# Mutating a nanobody against a bacterial DUF2442 domain-containing protein

The target is a bacterial DUF2442 domain-containing protein, or one domain of it: MNPRVQKVKPLDNFKLLVVFENGEERIFDVAPYLDKGVFTELRALNVFNSAHVAGGTVQWGNEADLCPDTLFEDSVPYKKQTI

The starting nanobody, numbered sequentially along the chain, is: QVQLQESGGGLVMTGGSLRLSCAVSGRTSSLNIMAWFRQAPGKEREFVSGMDLKEDVSYSADSVKDRFTISRDKTKNTVYLQMNSLKPEDTAVYYCAASDDVISFFDLDSKDFDYWGQGTQVTVSS

Structure prediction before any mutation:
């Protein structure tokens, strides 16, 4: 079962650093979405940098959001921790 | 040990550009993160921009996000800060910093950095 988003930080180059409820840190690349519907507005950096946690996923100030399963499944591990 | 030396500071007019360089020497292969900080007179040192050297991702403070770009040249062991559209409020001493530790971009604090340069003055005049 995919964890939900706990924290998000918009990085340079349309990437997101995301911390999930299971403690994993992952990088999600938003660039592939920037030509699709409401996500085209994220090309403006002030909109992209409005990324925040809402409803267990990432939402922007223009009310765009990502499917939480997509966010987890299509992100890559960042500084993986070993148990 | 790691040694850091900033260069490229100076006087520039509002709206102008400067590129700061931070030459890195010593045992550089252990470094995980490098960052630029700045300190204006009478203010606390503040984070400007940082780069995770292992994952090649970067983060810049909100006040400079659309104007400043951190980059590096691996072949020269040098990190750069490209500063565009400079404003008088950007006037400060700019410091290069580095750490061997894994540091989260959520928790960028000057006390988490072990290696510091001596700083380079940037003055933006009207």
């Amino acid at each position: 079962m995919n964890p939900r988003v706990q924290k998000v930080k918009p990085l340079d180059n349309f990437k997101l650093l995301v911390v999930f409820e299971n403690g994993e840190e992952r990088i999600f690349d938003v660039a592939p979405y920037l030509d699709k519907g409401v996500f085209t507005e994220l090309r403006a950096l002030n909109v992209f940098n409005s990324a925040h946690v809402a409803g267990g996923t990432v939402q922007w100030g223009n009310e765009a959001d990502l499917c939480p399963d997509t966010l987890f499944e299509d992100s890559v591990p960042y500084k993986k921790q070993t148990i | 040990q790691v040694q850091l030396q900033e260069s490229g500071g100076g006087l520039v007019m509002t709206g102008g550009s400067l590129r700061l360089s931070c030459a890195v020497s010593g045992r550089t292969s252990s470094l995980n993160i490098m960052a630029w900080f700045r300190q204006a007179p009478g203010k606390e040192r503040e984070f400007v921009s940082g780069m995770d050297l292992k994952e090649d991702v970067s983060y810049s403070a909100d006040s400079v996000k659309d104007r400043f770009t951190i980059s590096r040249d691996k072949t020269k062991n040098t990190v750069y800060l490209q500063m565009n559209s400079l404003k008088p409020e950007d006037t400060a001493v700019y410091y290069c910093a580095a750490s061997d530790d894994v540091i989260s971009f959520f928790d960028l604090d000057s006390k988490d950095f072990d290696y510091w340069g001596q700083g380079t003055q940037v003055t933006v005049s009207s």

All structures and outcomes here come from prediction, and none has been measured in an assay.

## The CDR2 and CDR3 loops

The first variant makes the binder mutations S58T and V102L, and ranks about level with the start. T58 keeps serine's hydrogen bonds to target D12, including the backbone pairing, and adds some packing. L102 only grazes target K79, where valine rests against it. These changes may offset each other, and the start remains the parent sequence, which only a higher-ranking variant replaces.

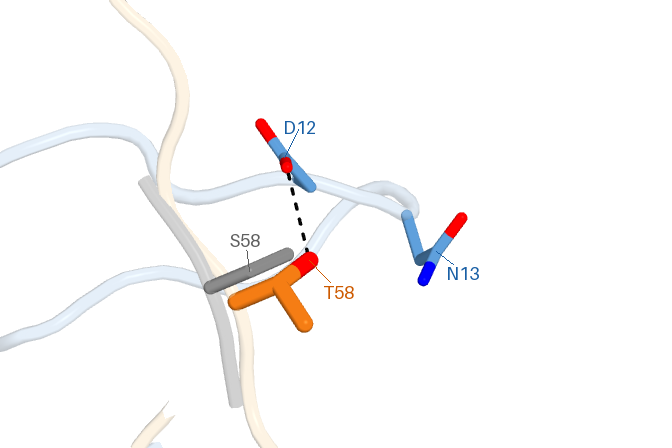
S58T beside target D12 and N13, with the old side chain gray, the new one orange and target residues blue. The close-ups each come from a single predicted structure, whose polar contacts are dashed; the description keeps to bonds found in a majority of the models.

With E55H and F106P, the modelled interaction gets stronger. H55 still lies against target Y78, and now also packs with target K79 and hydrogen bonds to its backbone. P106 touches only target K9 and L11, whereas phenylalanine covers K7, V8, K9, L17 and V19. The backbones of binder Y59 and S60 also gain hydrogen bonds to target D12, so better CDR2 anchoring may outweigh the smaller footprint at 106. Both mutations enter the parent sequence.

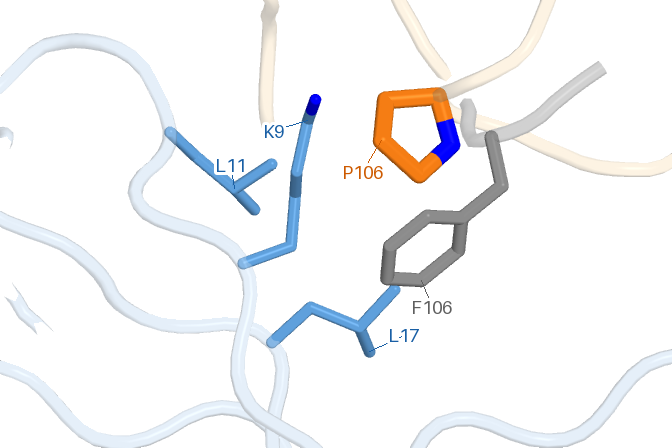
F106P near target K9, L11 and L17, with the old binder overlaid on the new pose.

Combining I103D with F105Q ranks far lower. In the parent sequence, I103 merely brushes target K80, while F105 sits against target L11 and Y78. The variant has no reliable placement, but a polar amide is plausibly a poor match for those nonpolar surfaces.

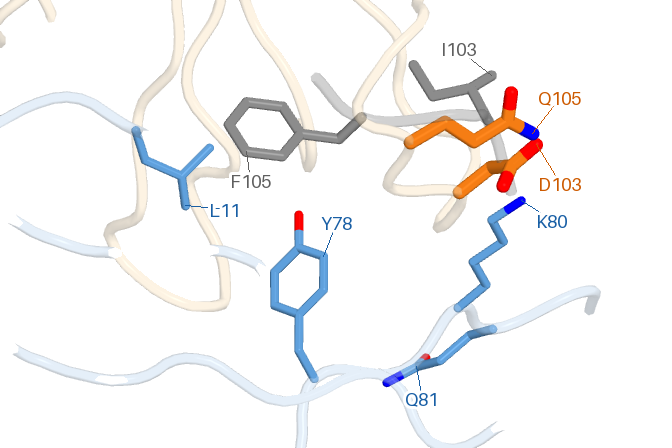
F105Q and I103D with target L11, Y78, K80 and Q81.

The V102I and P106F variant underperforms badly in silico. Residue 102 moves from target K80 and Q81 to K79, and F106 recovers its original patch around target L17 and V19. Meanwhile, binder Y59 loses its hydrogen bonds to target K9 and D12, suggesting that the wider CDR3 coverage here comes at CDR2's expense.

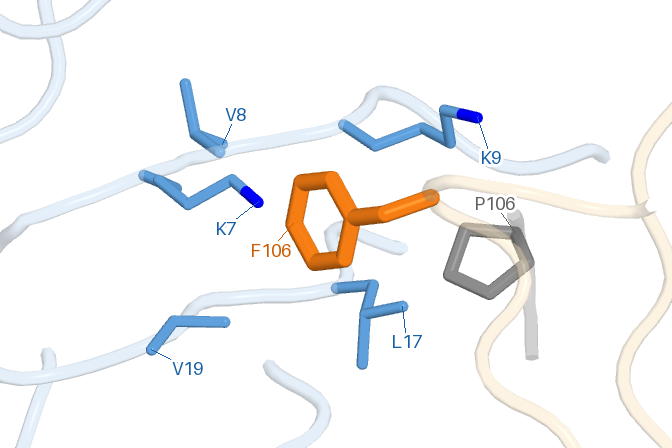
P106F overlaid beside target K7, V8, K9, L17 and V19.

Pairing I33M with P106F ranks lower. Neither side chain at CDR1 position 33 makes lasting contact with the target, and F106 fills the same patch again. Binder H55 loses its hold on target K79 and hydrogen bonds to the Y78 backbone instead. Two setbacks sharing P106F suggest that proline suits this background better, though neither isolates it.

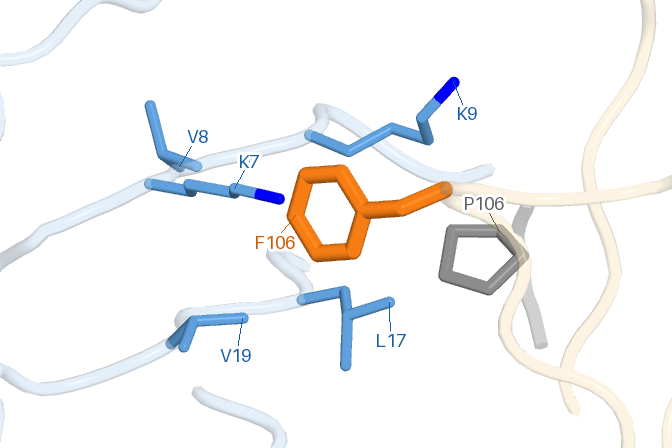
P106F in the I33M variant, overlaid near target K7, V8, K9, L17 and V19.

## Around target L11, D12 and Y78

H55L plus Y59E is far less likely to bind, by the model. No dependable pose emerges, so the parent sequence offers the only clues. There, H55 bridges target Y78 and K79, and Y59 lies across target K9 and L11. Leucine cannot make a side-chain hydrogen bond, and glutamate probably replaces the ring's packing poorly despite the nearby lysine.

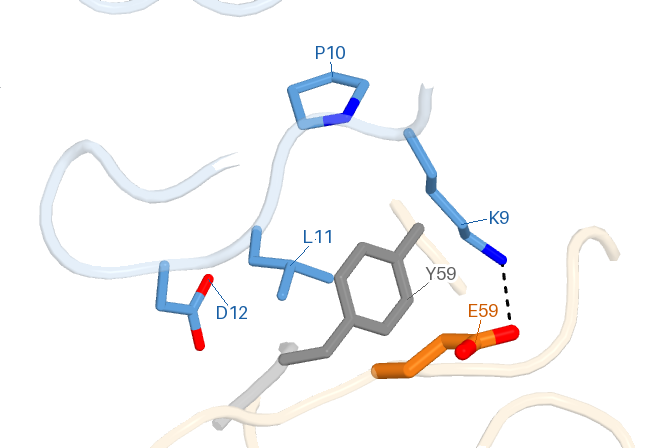
Y59E with target K9, P10, L11 and D12.

After S104N and F105I, the modelled interaction is much weaker, with no settled pose. S104 has only a glancing contact with target K80 to lose. Isoleucine stays hydrophobic, but its branched shape may fit target L11 and Y78 less well than a flat ring.

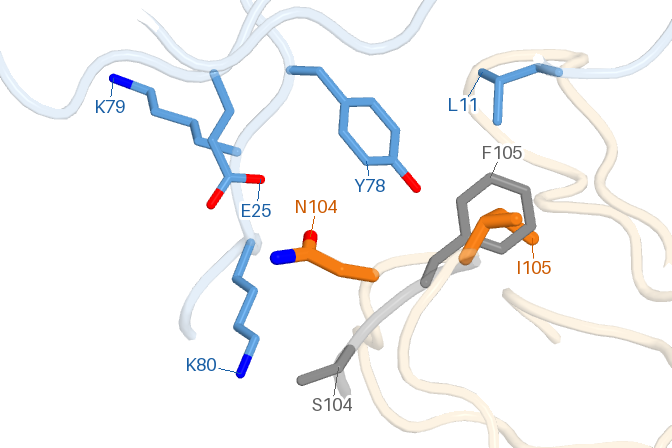
F105I and S104N with target L11, E25, Y78, K79 and K80.

A variant carrying H55V and V102I underperforms in silico. V55 retains target Y78 but gives up the packing and hydrogen bond to K79, while I102 shifts from target K80 and Q81 onto K79. New salt bridges, from binder K65 to target D12 and binder D107 to target K9, apparently do not compensate.

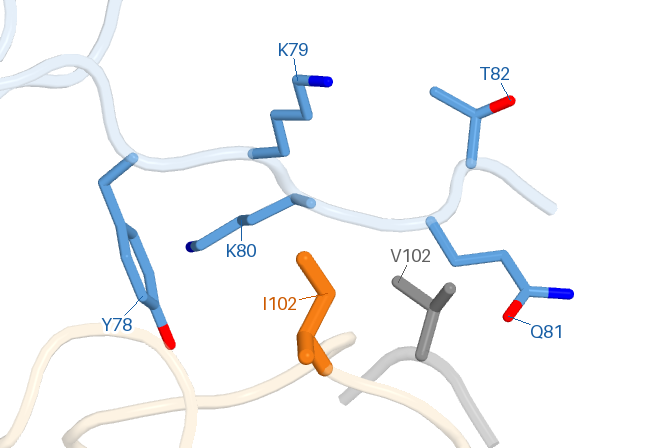
V102I beside the target stretch from Y78 to T82.

D52V together with F105W ranks far below the parent sequence and cannot be placed with confidence. Both original residues touch target Y78. Valine removes the carboxylate available to hydrogen bond there, and tryptophan may be too bulky for the space beside target L11.

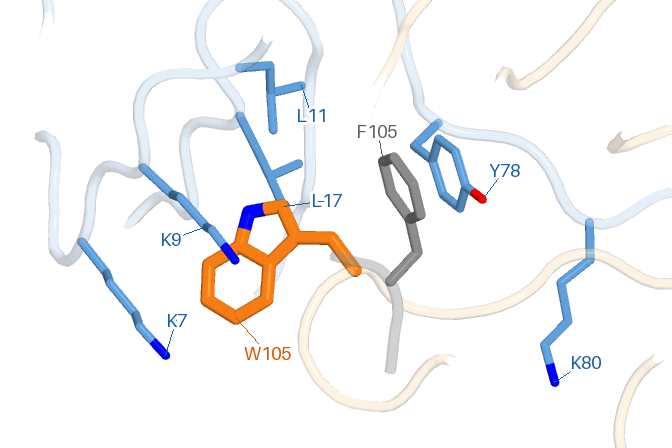
F105W among target K7, K9, L11, L17, Y78 and K80.

S58T and F105D make the modelled interaction much weaker, leaving the pose uncertain. Threonine preserves the bonds to target D12 in the first variant, so the likelier problem is aspartate, which would put a charge against target L11 and the Y78 ring.

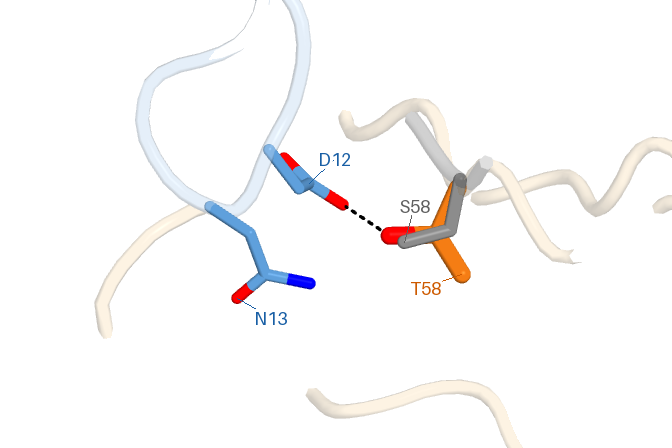
S58T in the F105D variant, next to target D12 and N13.

With D101Y and F105V, the nanobody is far less likely to bind, by the model. D101 scarcely reaches target I83, and without a trustworthy pose the effect of tyrosine is unclear. Valine is probably too short to span target L11 and Y78 as F105 does.

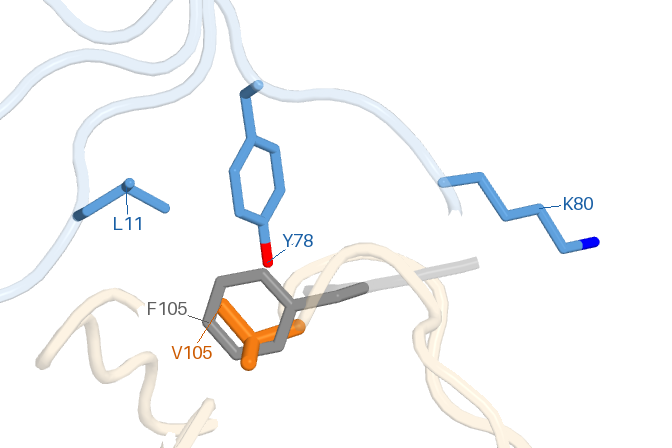
F105V with target L11, Y78 and K80.

The D52F and S58E variant ranks much lower and has no well-defined pose. It replaces two small residues that hydrogen bond to the target, D52 to Y78 and S58 to D12. The ring may crowd the first site, and glutamate may be repelled by the like charge at the second.

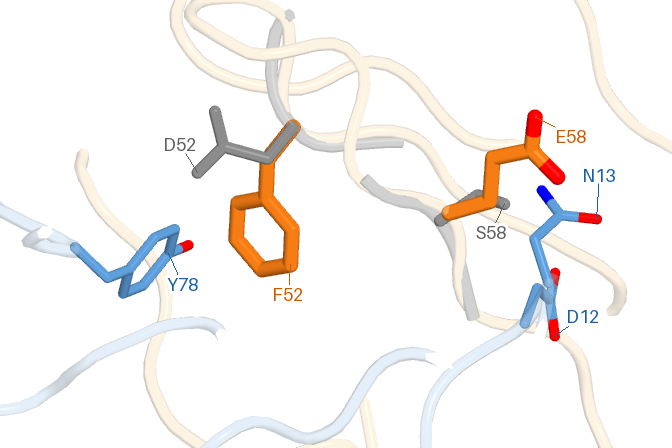
S58E and D52F laid onto the earlier pose, with target D12, N13 and Y78.

## The target strands around K9 and E25

Introducing D52E and P106Y outperforms the parent sequence in silico. E52 packs against target Y78 without aspartate's hydrogen bond, and Y106 extends from proline's small footprint to cover target K7, V8, K9, L17 and V19. The pose shifts: binder H55 trades target K79 for I27, while binder V57 reaches target K15 and binder V102 reaches target Y78.

An aromatic ring suits these aliphatic side chains and lysine stems, but phenylalanine touches the same residues in lower-ranking variants, so coverage alone does not explain the gain. The hydroxyl, the longer acid or the shifted pose could each contribute. Both mutations join the parent sequence.

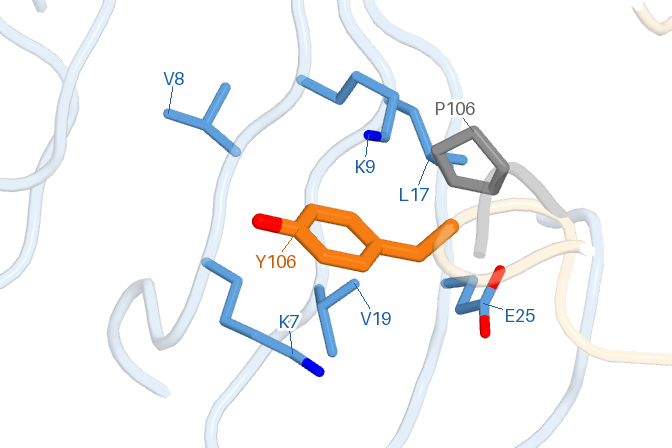
P106Y overlaid near target K7, V8, K9, L17, V19 and E25.

V102W with S104H ranks far lower. In the updated parent sequence, V102 nestles against target Y78 and K79, and S104 hydrogen bonds to target E25. The variant's placement is unreliable, perhaps because the larger rings keep CDR3 from approaching as closely.

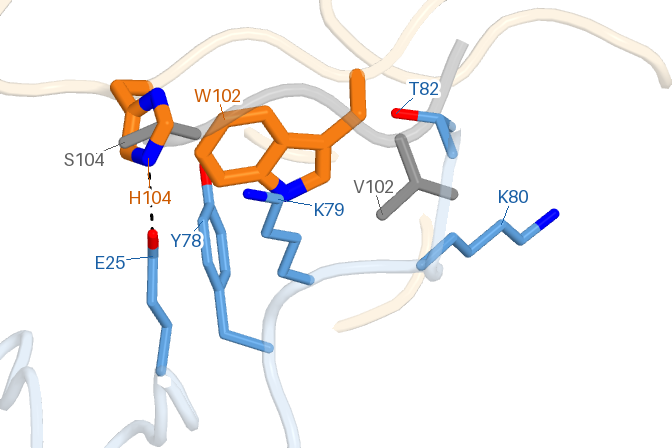
V102W and S104H with target E25, Y78, K79, K80 and T82.

For Y59K and Y106D, the modelled interaction gets far weaker and no convincing pose remains. Both tyrosines lean on target K9, with Y59 also covering target L11 and Y106 covering target L17 and V19. Charged replacements probably sacrifice that broad packing, even with lysines available to partner the aspartate.

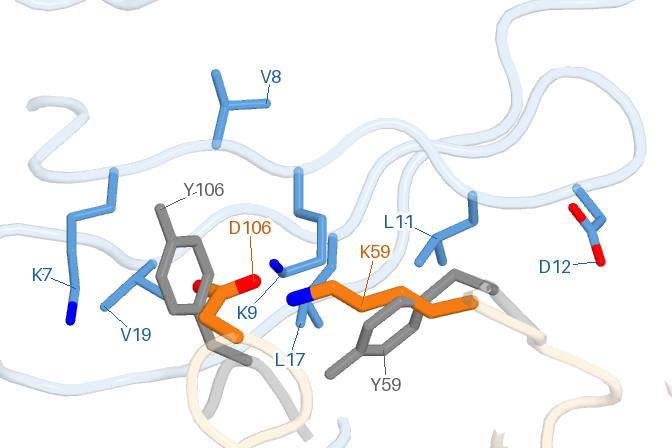
Y106D and Y59K laid onto the earlier pose, near target K7, K9, L11, D12, L17 and V19.

The S58P and V102T variant underperforms by a wide margin in silico, and its pose is unresolved. Proline has neither a backbone NH nor a hydroxyl, so it likely disrupts the pairing with target D12. Threonine also brings a polar group to valine's contact with target Y78 and K79.

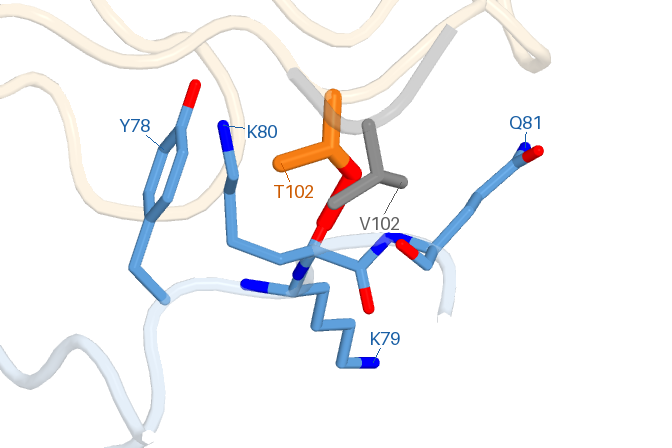
V102T beside target Y78, K79, K80 and Q81.

Y59G plus D107Q is much less likely to bind, by the model. Glycine removes the ring covering target K9 and L11, and neutral glutamine cannot keep the salt bridge from D107 to target K7. Either loss could matter, and there is no credible pose to inspect.

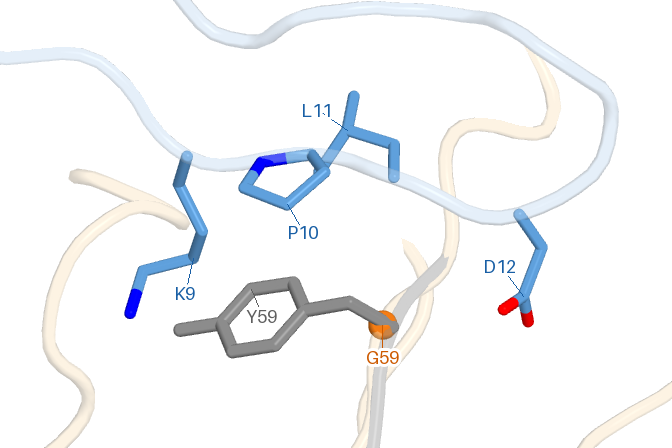
Y59G laid onto the earlier pose, with target K9, P10, L11 and D12.

S104R combined with F105W ranks far lower, again without a secure placement. In the parent sequence, S104 and the F105 backbone both hydrogen bond to target E25, while the ring fits among target L11, L17 and Y78. Arginine could in principle pair with that glutamate, but enlarging both residues may overfill the site.

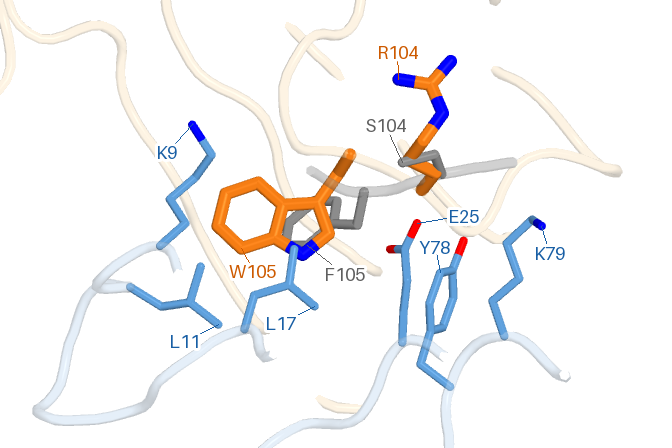
F105W and S104R laid onto the earlier pose, with target K9, L11, L17, E25, Y78 and K79.

## The interface as a whole

The best design carries D52E, E55H and F106Y relative to the start and ranks far above it, with moderate confidence in its predicted interface: QVQLQESGGGLVMTGGSLRLSCAVSGRTSSLNIMAWFRQAPGKEREFVSGMELKHDVSYSADSVKDRFTISRDKTKNTVYLQMNSLKPEDTAVYYCAASDDVISFYDLDSKDFDYWGQGTQVTVSS

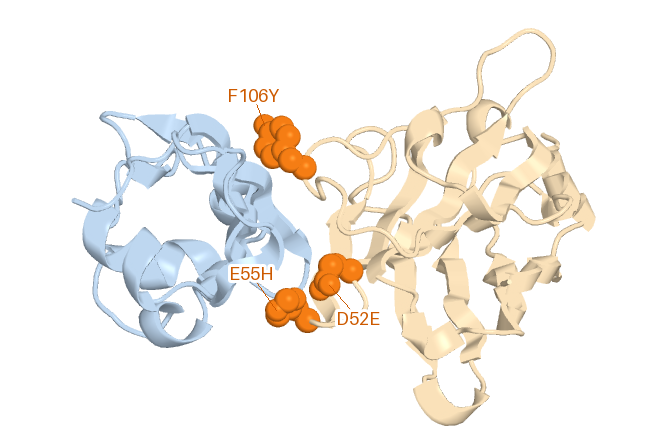
The whole complex, with the target pale blue, the binder pale orange and the side chains of D52E, E55H and F106Y as orange spheres.

Because the mutations come in pairs, preferences at single positions are inferences. The predictions favor aromatic binder residues over the target's strands: Y59 on K9 and L11, F105 among L11, L17 and Y78, and Y106 (introduced with E52) across K7, V8, K9, L17 and V19. They also favor E52, H55 and a compact V102 around target Y78, and V57 against target L11, K15 and I27. The polar anchors are a small hydroxyl residue at binder position 58 pairing with target D12, binder S104 meeting target E25, and acidic binder D107 facing target K7.

The predictions argue against replacing binder F105 or Y59, since every variant that does so ranks far lower. They also disfavor variants with proline or glutamate at 58, hydrophobic replacements at 52 or 55, or much more bulk at 102 and 104. Trading a ring for an acid to meet the target's lysines looks unpromising too, as those lysines serve largely as packing surfaces in these models.